# Fitting a nanobody to a bacterial RNA 2',3'-cyclic phosphodiesterase

How does a binder grip a surface where charged and oily side chains sit side by side? Covering a hydrophobic group is usually favorable, but covering a charge strips away water that a polar partner must replace. Our target, a bacterial RNA 2',3'-cyclic phosphodiesterase, poses this problem with a site that mixes arginines, lysines and glutamates with phenylalanines and valines. Every structure and change in binding described here is predicted, and none is measured.

The target sequence: MEELIRTFIAVEISKSVRDQISRLEQHLRKEGAKVGWVRPENLHLTLKFLGNVQSVRIEDVVGATQDAVQGIKPFALFFSGLGAFPSLKRPRVIWIGVEEGAVSLGRIQKELEEKLFQRGFAREEREFSPHLTIGRVKSQKGIGGLVSKLEKTQFESEKMRVEQIVVMRSDLKPTGAVYTPLGVCQLV

The starting nanobody: QVQLQESGGGTVQPGGSLKLSCSAAPEIIKYVEEMGWFRQAPGQEREFVAGILWNSGITYYADSVKGRFTISRDNAMNAVYLQMNSVKAEDTAVYYCAADLIPSMSTLADDYDYWGQGTQVTVSS

Here is the predicted structure of the unmutated complex.
């Protein structure tokens, strides 16, 4: 039987931006709300979640990703603004928005959808909305302090360069997710 | 404040069939990335039954129900269904609908953001 690999395609976050976000998470954590904050080493910007992929198909995913970035040069990425799904007033997923680089990310994501579809992978029907997830709210009890802090906090990252897109393996464990690169696709 | 609403629970004989439904409120559905069913028998922890990635329709199942239960979705009705066939006594539980705002194909209850109130399924001869 072929192994199924939980697979996604993402932009890795630079160390300096990870450090900035780690400090932001520490600041937000002081409000005492029950939140599963993303560990800095697990921060990433997801372009496409594929779910369970047969191991023999991973080279197709990497090949489609290489094709999707063809002709897209390295670009700057700048994160700004705190948000939440479904809203800041009743947050469940806390994220940081993208300012500079959103157009380039959208172009890559559109090409990923097309190249993967040509190889038999399902399309995402929703419009792509780039964001960097930093936490998942575990309880609405006592959330008021965090909500107030999210509304008042102004966050802007340093700029980083996007030079590669990574096909990632995800292993979900009780102690947290473990991500392993399956392929690296360079922008040139 | 009800974000997910289950229906279709009841009593069924061993070997029989039952279909559960869950509707999602319009205000959350545009953020939902996956939906699933969990169940809880008396004295036990809530356990994963089946899940579906909302946009792609890819499904996944607990080993204990694979081949007997089918999860499906209706995007127009903002609904998911659990078709339970060949039910067994151990399927007796409260069944909960759940929604996840992050696409991970998670089987962990802690990764689901919204929960229904639950619907009782009783397998009784």
């Amino acid at each position: 039987m072929e192994e199924l690999i939980r697979t996604f395609i993402a932009v890795e976050i630079s160390k300096s931006v990870r450090d900035q976000i780690s400090r932001l998470e520490q600041h937000l954590r002081k409000e005492g709300a029950k939140v599963g904050w993303v560990r800095p080493e697990n921060l990433h910007l997801t372009l496409k979640f594929l779910g369970n992929v047969q191991s023999v198909r991973i080279e197709d995913v990497v090949g489609a990703t290489q094709d999707a970035v063809q002709g897209i040069k390295p670009f700057a990425l700048f994160f700004s603004g705190l948000g939440a799904f479904p809203s800041l007033k009743r947050p469940r997923v806390i994220w940081i928005g993208v300012e500079e680089g959103a157009v380039s990310l959208g172009r890559i994501q559109k090409e990923l959808e097309e190249k993967l579809f040509q190889r038999g992978f399902a399309r995402e029907e929703r419009e792509f909305s780039p964001h960097l997830t930093i936490g998942r709210v575990k309880s609405q009890k006592g959330i008021g302090g965090l909500v107030s802090k999210l509304e008042k906090t102004q966050f802007e990252s340093e700029k980083m360069r996007v030079e590669q897109i990574v096909v990632m393996r995800s292993d979900l464990k009780p102690t947290g997710a473990v991500y392993t690169p399956l392929g690296v696709c360079q922008l040139v | 404040q009800v974000q997910l609403q289950e229906s279709g629970g009841g009593t069924v004989q061993p070997g029989g069939s039952l279909k559960l439904s869950c509707s999602a409120a319009p205000e959350i559905i545009k953020y939902v990335e996956e939906m699933g069913w969990f169940r809880q028998a008396p004295g036990q922890e809530r356990e994963f039954v089946a899940g579906i990635l909302w946009n792609s329709g890819i499904t996944y199942y607990a080993d204990s129900v694979k081949g007997r239960f089918t999860i499906s979705r209706d995007n127009a009705m903002n609904a998911v269904y659990l078709q339970m066939n060949s039910v067994k006594a151990e399927d007796t539980a409260v069944y909960y609908c759940a929604a996840d705002l992050i696409p991970s194909m998670s089987t962990l209850a802690d990764d689901y953001d919204y929960w229904g109130q639950g619907t009782q399924v009783t397998v009784s001869s």

Residues are numbered sequentially along each chain, without an antibody numbering scheme. The nanobody uses all three binding loops: CDR1 meets the target's Phe85, Pro86 and Arg126, CDR2 meets its Phe49, Glu124 and Arg126, and CDR3 spreads over strands bearing its Phe49, Val93 and Arg136. Each step makes one or more replacements in the parent sequence, meaning the best design so far.

## Contacts across the three loops

With Asn55Leu in CDR2 and Leu101Ala and Ser104Thr in CDR3, how does the binder compare with the parent sequence? It is predicted to bind far worse. In the parent, Asn55 hydrogen-bonds to the target's Glu124, Leu101 rests against its Phe85, Arg92 and Val93, and Ser104 makes a backbone hydrogen bond to its Arg6. The variant cannot be placed reliably on the target. Losing a polar partner and hydrophobic bulk could both matter, but we cannot separate the effects.

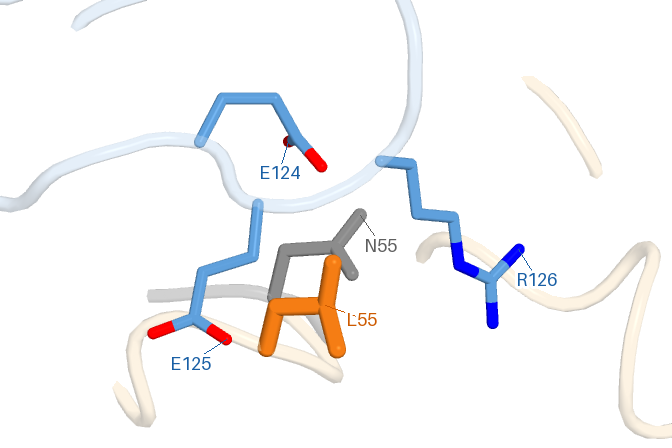
Asn55Leu beside the target's Glu124, Glu125 and Arg126, with the old side chain gray, the new one orange and target residues blue. Each close-up shows one of several predicted models, with close polar atoms joined by dashes; the text counts only contacts that most of the models share.

How do Ile29Glu in CDR1 and Pro103Tyr in CDR3 change binding? They erode it severely in the prediction. Ile29 originally makes a backbone hydrogen bond to the target's Arg126, while Pro103 lies against its Phe49. No trustworthy complex emerges afterward. Tyrosine is bulkier than proline and frees the backbone, which may spoil the fit, though the new charge could contribute too.

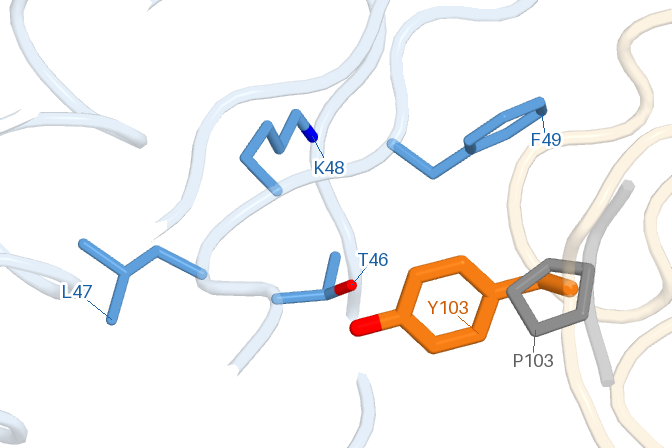
Pro103Tyr with the target's Thr46, Leu47, Lys48 and Phe49.

If we introduce Ile29Asp and Val32Tyr in CDR1 with Asn55Glu in CDR2, does binding go down? Yes, predicted binding drops steeply. All three original residues touch the target's Arg126, the first two through backbone hydrogen bonds, and the new contacts are uncertain. One plausible cost is that Glu55 puts a negative charge where asparagine hydrogen-bonds to the target's acidic Glu124.

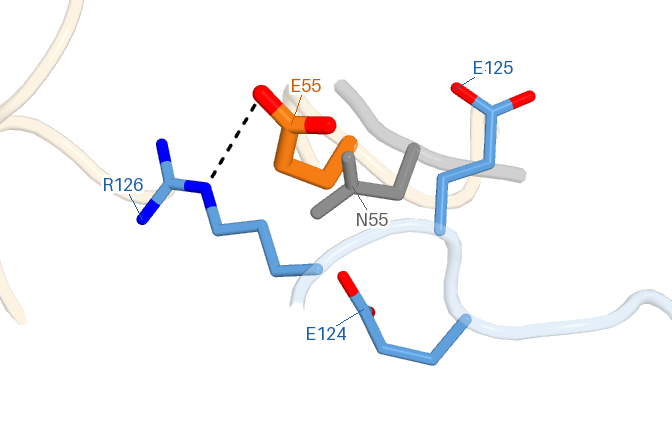
Asn55Glu near the target's Glu124, Glu125 and Arg126.

Is Val32Leu in CDR1 worth making alongside Ile102Thr and Ser104Asp in CDR3? Probably not, since binding is predicted to fall sharply. Val32 and Ser104 supply backbone hydrogen bonds to the target's Arg126 and Arg6, respectively, and Ile102 nestles against its Val93 and Arg136. Smaller, more polar threonine may fill that space poorly, but the variant has no dependable bound structure to check.

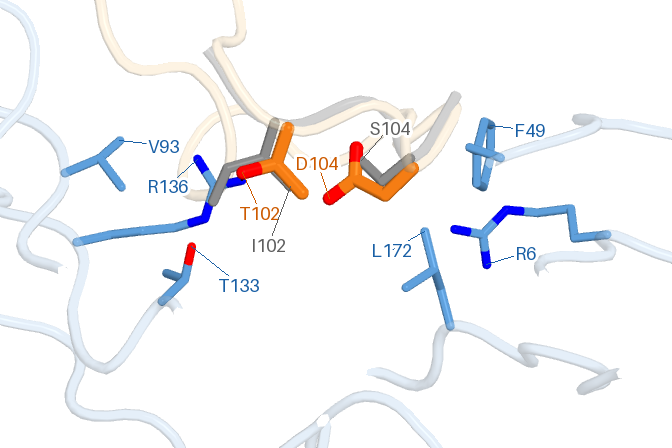
Ser104Asp and Ile102Thr among the target's Arg6, Val93, Arg136 and Leu172.

What are Lys30Gln in CDR1 and Pro103Ile and Met105Phe in CDR3 likely to do? They are expected to diminish binding greatly. In the parent, Lys30 makes a backbone hydrogen bond to the target's Arg126, Pro103 touches its Phe49, and Met105 lies along its Phe49, Gly51 and Asn52. Where the variant sits is unclear. Perhaps a rigid ring cannot follow the surface as flexible methionine does, although any of the three replacements could be responsible.

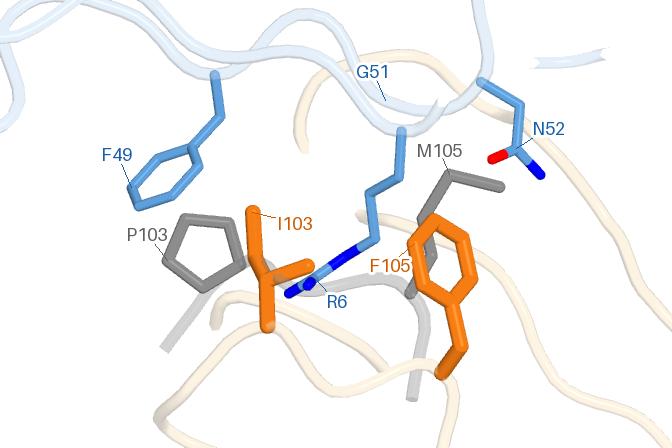
Met105Phe and Pro103Ile with the target's Arg6, Phe49, Gly51 and Asn52.

Would you call Asn55Tyr in CDR2 with Leu108Tyr in CDR3 better, worse or a tie? Better, by prediction, and both enter the parent sequence. Tyr55 gives up asparagine's hydrogen bond but still lies against the target's Glu124 and Arg126, and aromatic rings often pair well with arginine. Binder position 108 has no stable target contact before or after. The binder's Ile29, Lys30 and Val32 also lose their backbone bonds to the target's Arg126, so the contacts do not readily explain the gain.

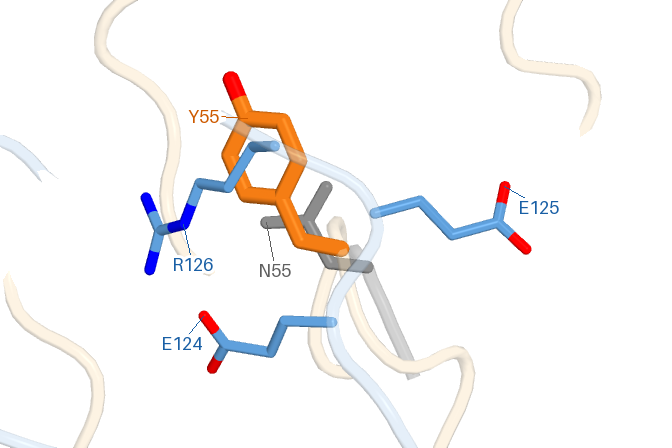
Asn55Tyr beside the target's Glu124, Glu125 and Arg126.

## CDR3 against the target's strands

After Leu101Tyr and Met105Trp, how does the binder compare with its new parent? Its computed binding is far worse. Leu101 fits against the target's Phe85, Arg92 and Val93, while Met105 covers its Phe49, Gly51 and Asn52 and, in this parent, makes a backbone hydrogen bond to its Arg6. No convincing arrangement is found with the two larger rings, suggesting that at least one crowds its site.

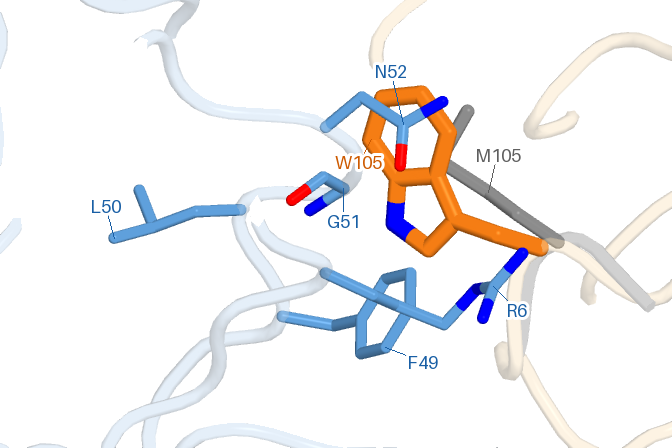
Met105Trp, overlaid on the earlier design's pose, with the target's Arg6, Phe49, Gly51 and Asn52.

How does Ser104Asp alone change binding? It leaves predicted binding about as it is, and the parent sequence stays. Serine's backbone hydrogen bond to the target's Arg6 gives way to contact with its Leu172, perhaps an even trade. This hints that aspartate alone does not account for the earlier loss with Val32Leu and Ile102Thr, although the parent now differs.

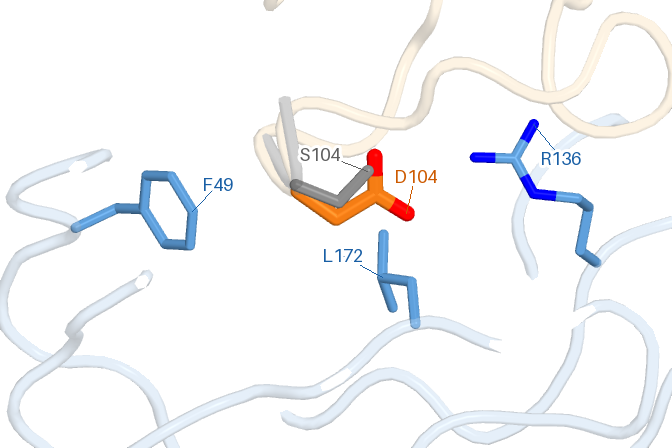
Ser104Asp with the target's Phe49, Arg136 and Leu172.

If we introduce Pro103Tyr by itself, does binding go down? Yes, modelled binding falls a long way. Proline sits against the target's Phe49, whereas the tyrosine variant cannot be positioned with confidence. This time the replacement is isolated, and we can infer that proline's compact shape, its restraint on the loop, or both are important.

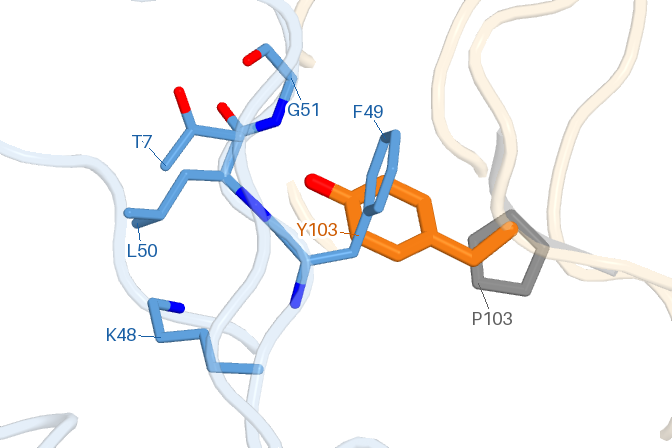
Pro103Tyr, overlaid on the earlier design's pose, with the target's Lys48, Phe49, Leu50 and Gly51.

Is Ile102Glu worth making? Probably not, as weaker binding is predicted. Isoleucine's contacts with the target's Val93 and Arg136 are exchanged for one with its Thr133, and no salt bridge appears. The binder's Leu101 also loses touch with the target's Val93, and the binder's Glu33 comes close to the target's like-charged Glu124. A nearby arginine seems insufficient to make this hydrophobic spot welcome an acid.

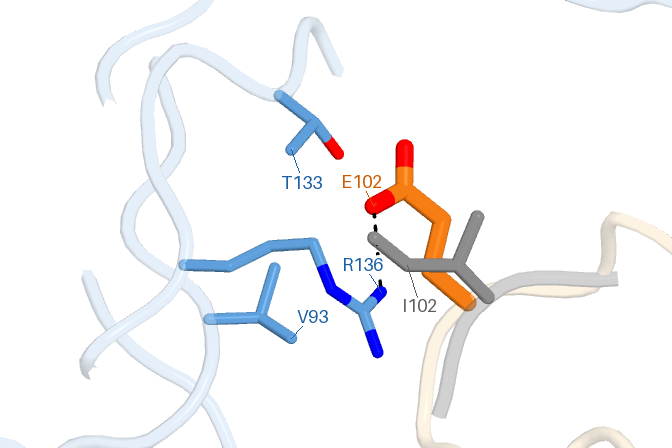
Ile102Glu among the target's Val93, Thr133 and Arg136.

## The target's charged loops and Leu172

What is Tyr55Trp in CDR2 likely to do together with Ser104Asp and Asp110Gln in CDR3? The combination is predicted to enhance binding, and all three join the parent sequence. Trp55 stays against the target's Arg126 and exchanges contact with its Glu124 for a backbone-to-backbone hydrogen bond with its Glu125. Asp104 reaches the target's Leu172 while keeping the backbone bond to its Arg6. Gln110 loses a backbone bond to the target's Lys138 and only grazes that residue and Pro174. No single replacement can claim the gain.

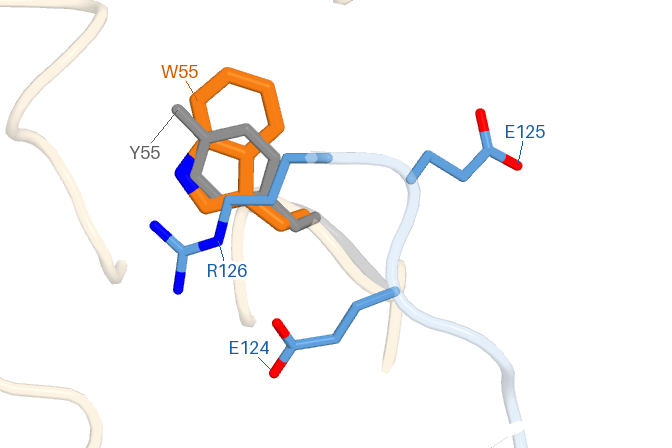
Tyr55Trp beside the target's Glu124, Glu125 and Arg126.

Is Glu33Trp in CDR1 with Leu53Met in CDR2 better, worse or a tie? Worse, according to the prediction. Trp33 leans on the target's Glu124 and Arg126 but cannot keep glutamate's salt bridge to that arginine. Met53 touches the target's Phe49, as leucine does. The missing charge pair is the more visible suspect, though methionine may also fit less well.

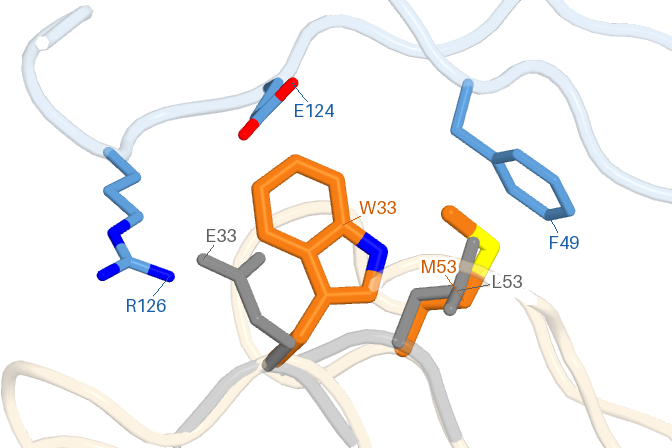
Glu33Trp and Leu53Met with the target's Phe49, Glu124 and Arg126.

Following Asp104Phe in CDR3, how does the binder compare with the parent sequence? It is expected to bind far worse. Both residues make a backbone hydrogen bond to the target's Arg6 and touch its Leu172, so the contacts leave the loss unexplained. Since serine and aspartate are both tolerated, a small polar side chain may suit these positively charged surroundings better than a large oily one.

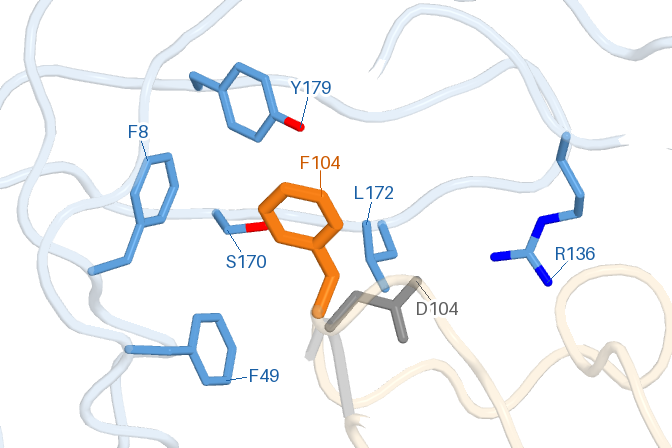
Asp104Phe among the target's Phe8, Phe49, Arg136, Leu172 and Tyr179.

## Around the target's Phe85 and Arg136

How do Tyr31Ile in CDR1 and Met105Val and Asp111Glu in CDR3 change binding? They are computed to erode it heavily. In the parent, Tyr31 rests on the target's Phe85 and Pro86 and hydrogen-bonds to that proline's backbone. Met105 spans the target's Arg6, Phe49, Gly51 and Asn52, and Asp111 forms salt bridges with its Arg136 and Lys138. The variant's placement is unresolved, but losing tyrosine's ring and hydroxyl or methionine's reach could be costly.

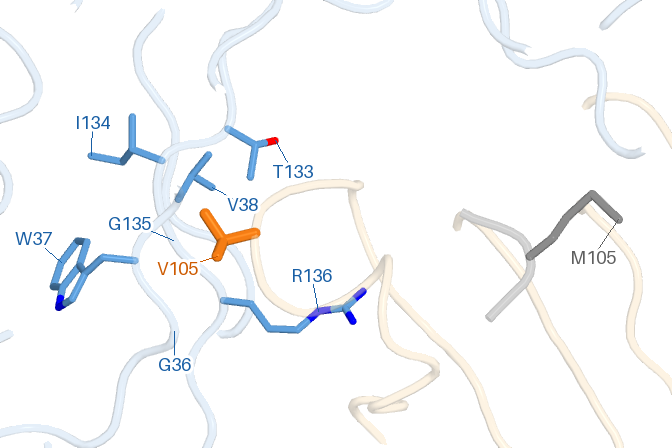
Met105Val, overlaid on the earlier design's pose, with the target's Gly36 to Val38 and Thr133 to Arg136.

If we introduce Leu101Val in CDR3, does binding go down? Yes, the predicted drop is large. Valine keeps contact with the target's Arg92 but no longer reaches its Phe85 or Val93. The binder's Tyr31 also loses its contact with the target's Phe85 and its hydrogen bond to Pro86, while the binder's Asp113 swaps a backbone bond to the target's Arg92 for a salt bridge. Leucine's extra reach appears to support a whole cluster of interactions.

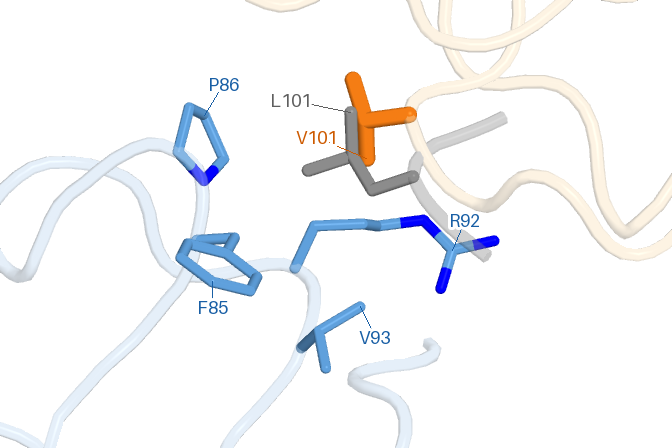
Leu101Val with the target's Phe85, Pro86, Arg92 and Val93.

Is Asp100Glu in CDR3 worth making? Probably, yes: a gain is predicted, and the replacement is carried into the parent sequence. Glutamate preserves the salt bridge with the target's Arg136 and now also packs against that residue. The extra methylene plausibly allows a closer fit without sacrificing the charge.

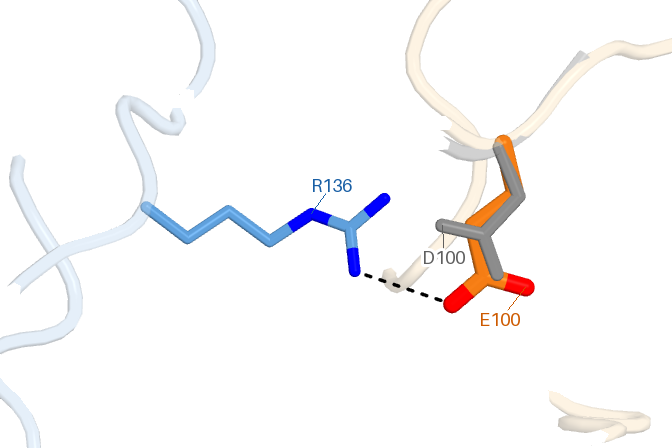
Asp100Glu beside the target's Arg136.

What are Tyr31Arg in CDR1 and Asp113Glu and Tyr114Leu in CDR3 likely to do? They greatly diminish predicted binding. In the parent, Tyr31 engages the target's Phe85 and Pro86, Asp113 makes a backbone bond to its Arg92 and a salt bridge with its Arg136, and Tyr114 lies against its Arg92. The new contacts cannot be assigned reliably. Removing two rings and adding a positive charge near arginines may each contribute.

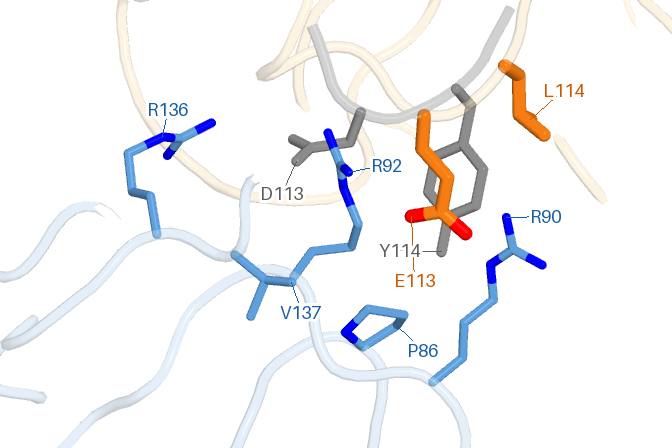
Asp113Glu and Tyr114Leu with the target's Pro86, Arg90, Arg92 and Arg136.

## The interface as a whole

The best design carries Asn55Trp, Asp100Glu, Ser104Asp, Leu108Tyr and Asp110Gln, and is predicted to bind far better than the starting nanobody. In its confidently modelled interface, Tyr108 now lies against the target's Leu172, Lys173 and Pro174, and Gln110 hydrogen-bonds to that proline's backbone. The binder's framework residue Arg73 also forms a salt bridge with the target's Glu125.

Its sequence: QVQLQESGGGTVQPGGSLKLSCSAAPEIIKYVEEMGWFRQAPGQEREFVAGILWWSGITYYADSVKGRFTISRDNAMNAVYLQMNSVKAEDTAVYYCAAELIPDMSTYAQDYDYWGQGTQVTVSS

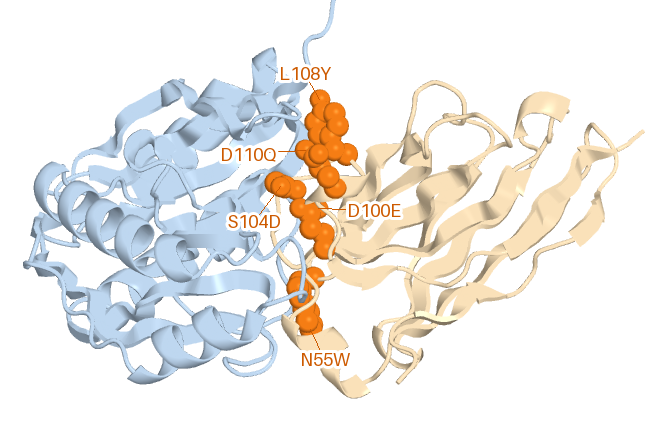
The whole final complex, with the target pale blue, the binder pale orange and side chains that differ from the start as orange spheres.

So what does this target want from a binder? The predictions favor a closely fitted hydrophobic center in CDR3: Leu101 against the target's Phe85 and Val93, Ile102 against its Val93 and Arg136, and Pro103 against its Phe49. Single replacements support each of these. Around that center they favor acids facing the target's Arg136 and Lys138, with glutamate preferred at binder position 100 and aspartates retained at 111 and 113. Binder position 104 suits a small polar residue.

Less certainly, because the evidence comes from combined replacements, they favor a large aromatic at binder position 55 and an acid at 33 to meet the target's Arg126, along with tyrosines at binder positions 31, 108 and 114 and flexible methionine at 105. They argue against shortening the binder's Leu101, putting an acid at 102, or placing a bulky ring at 103 or 104.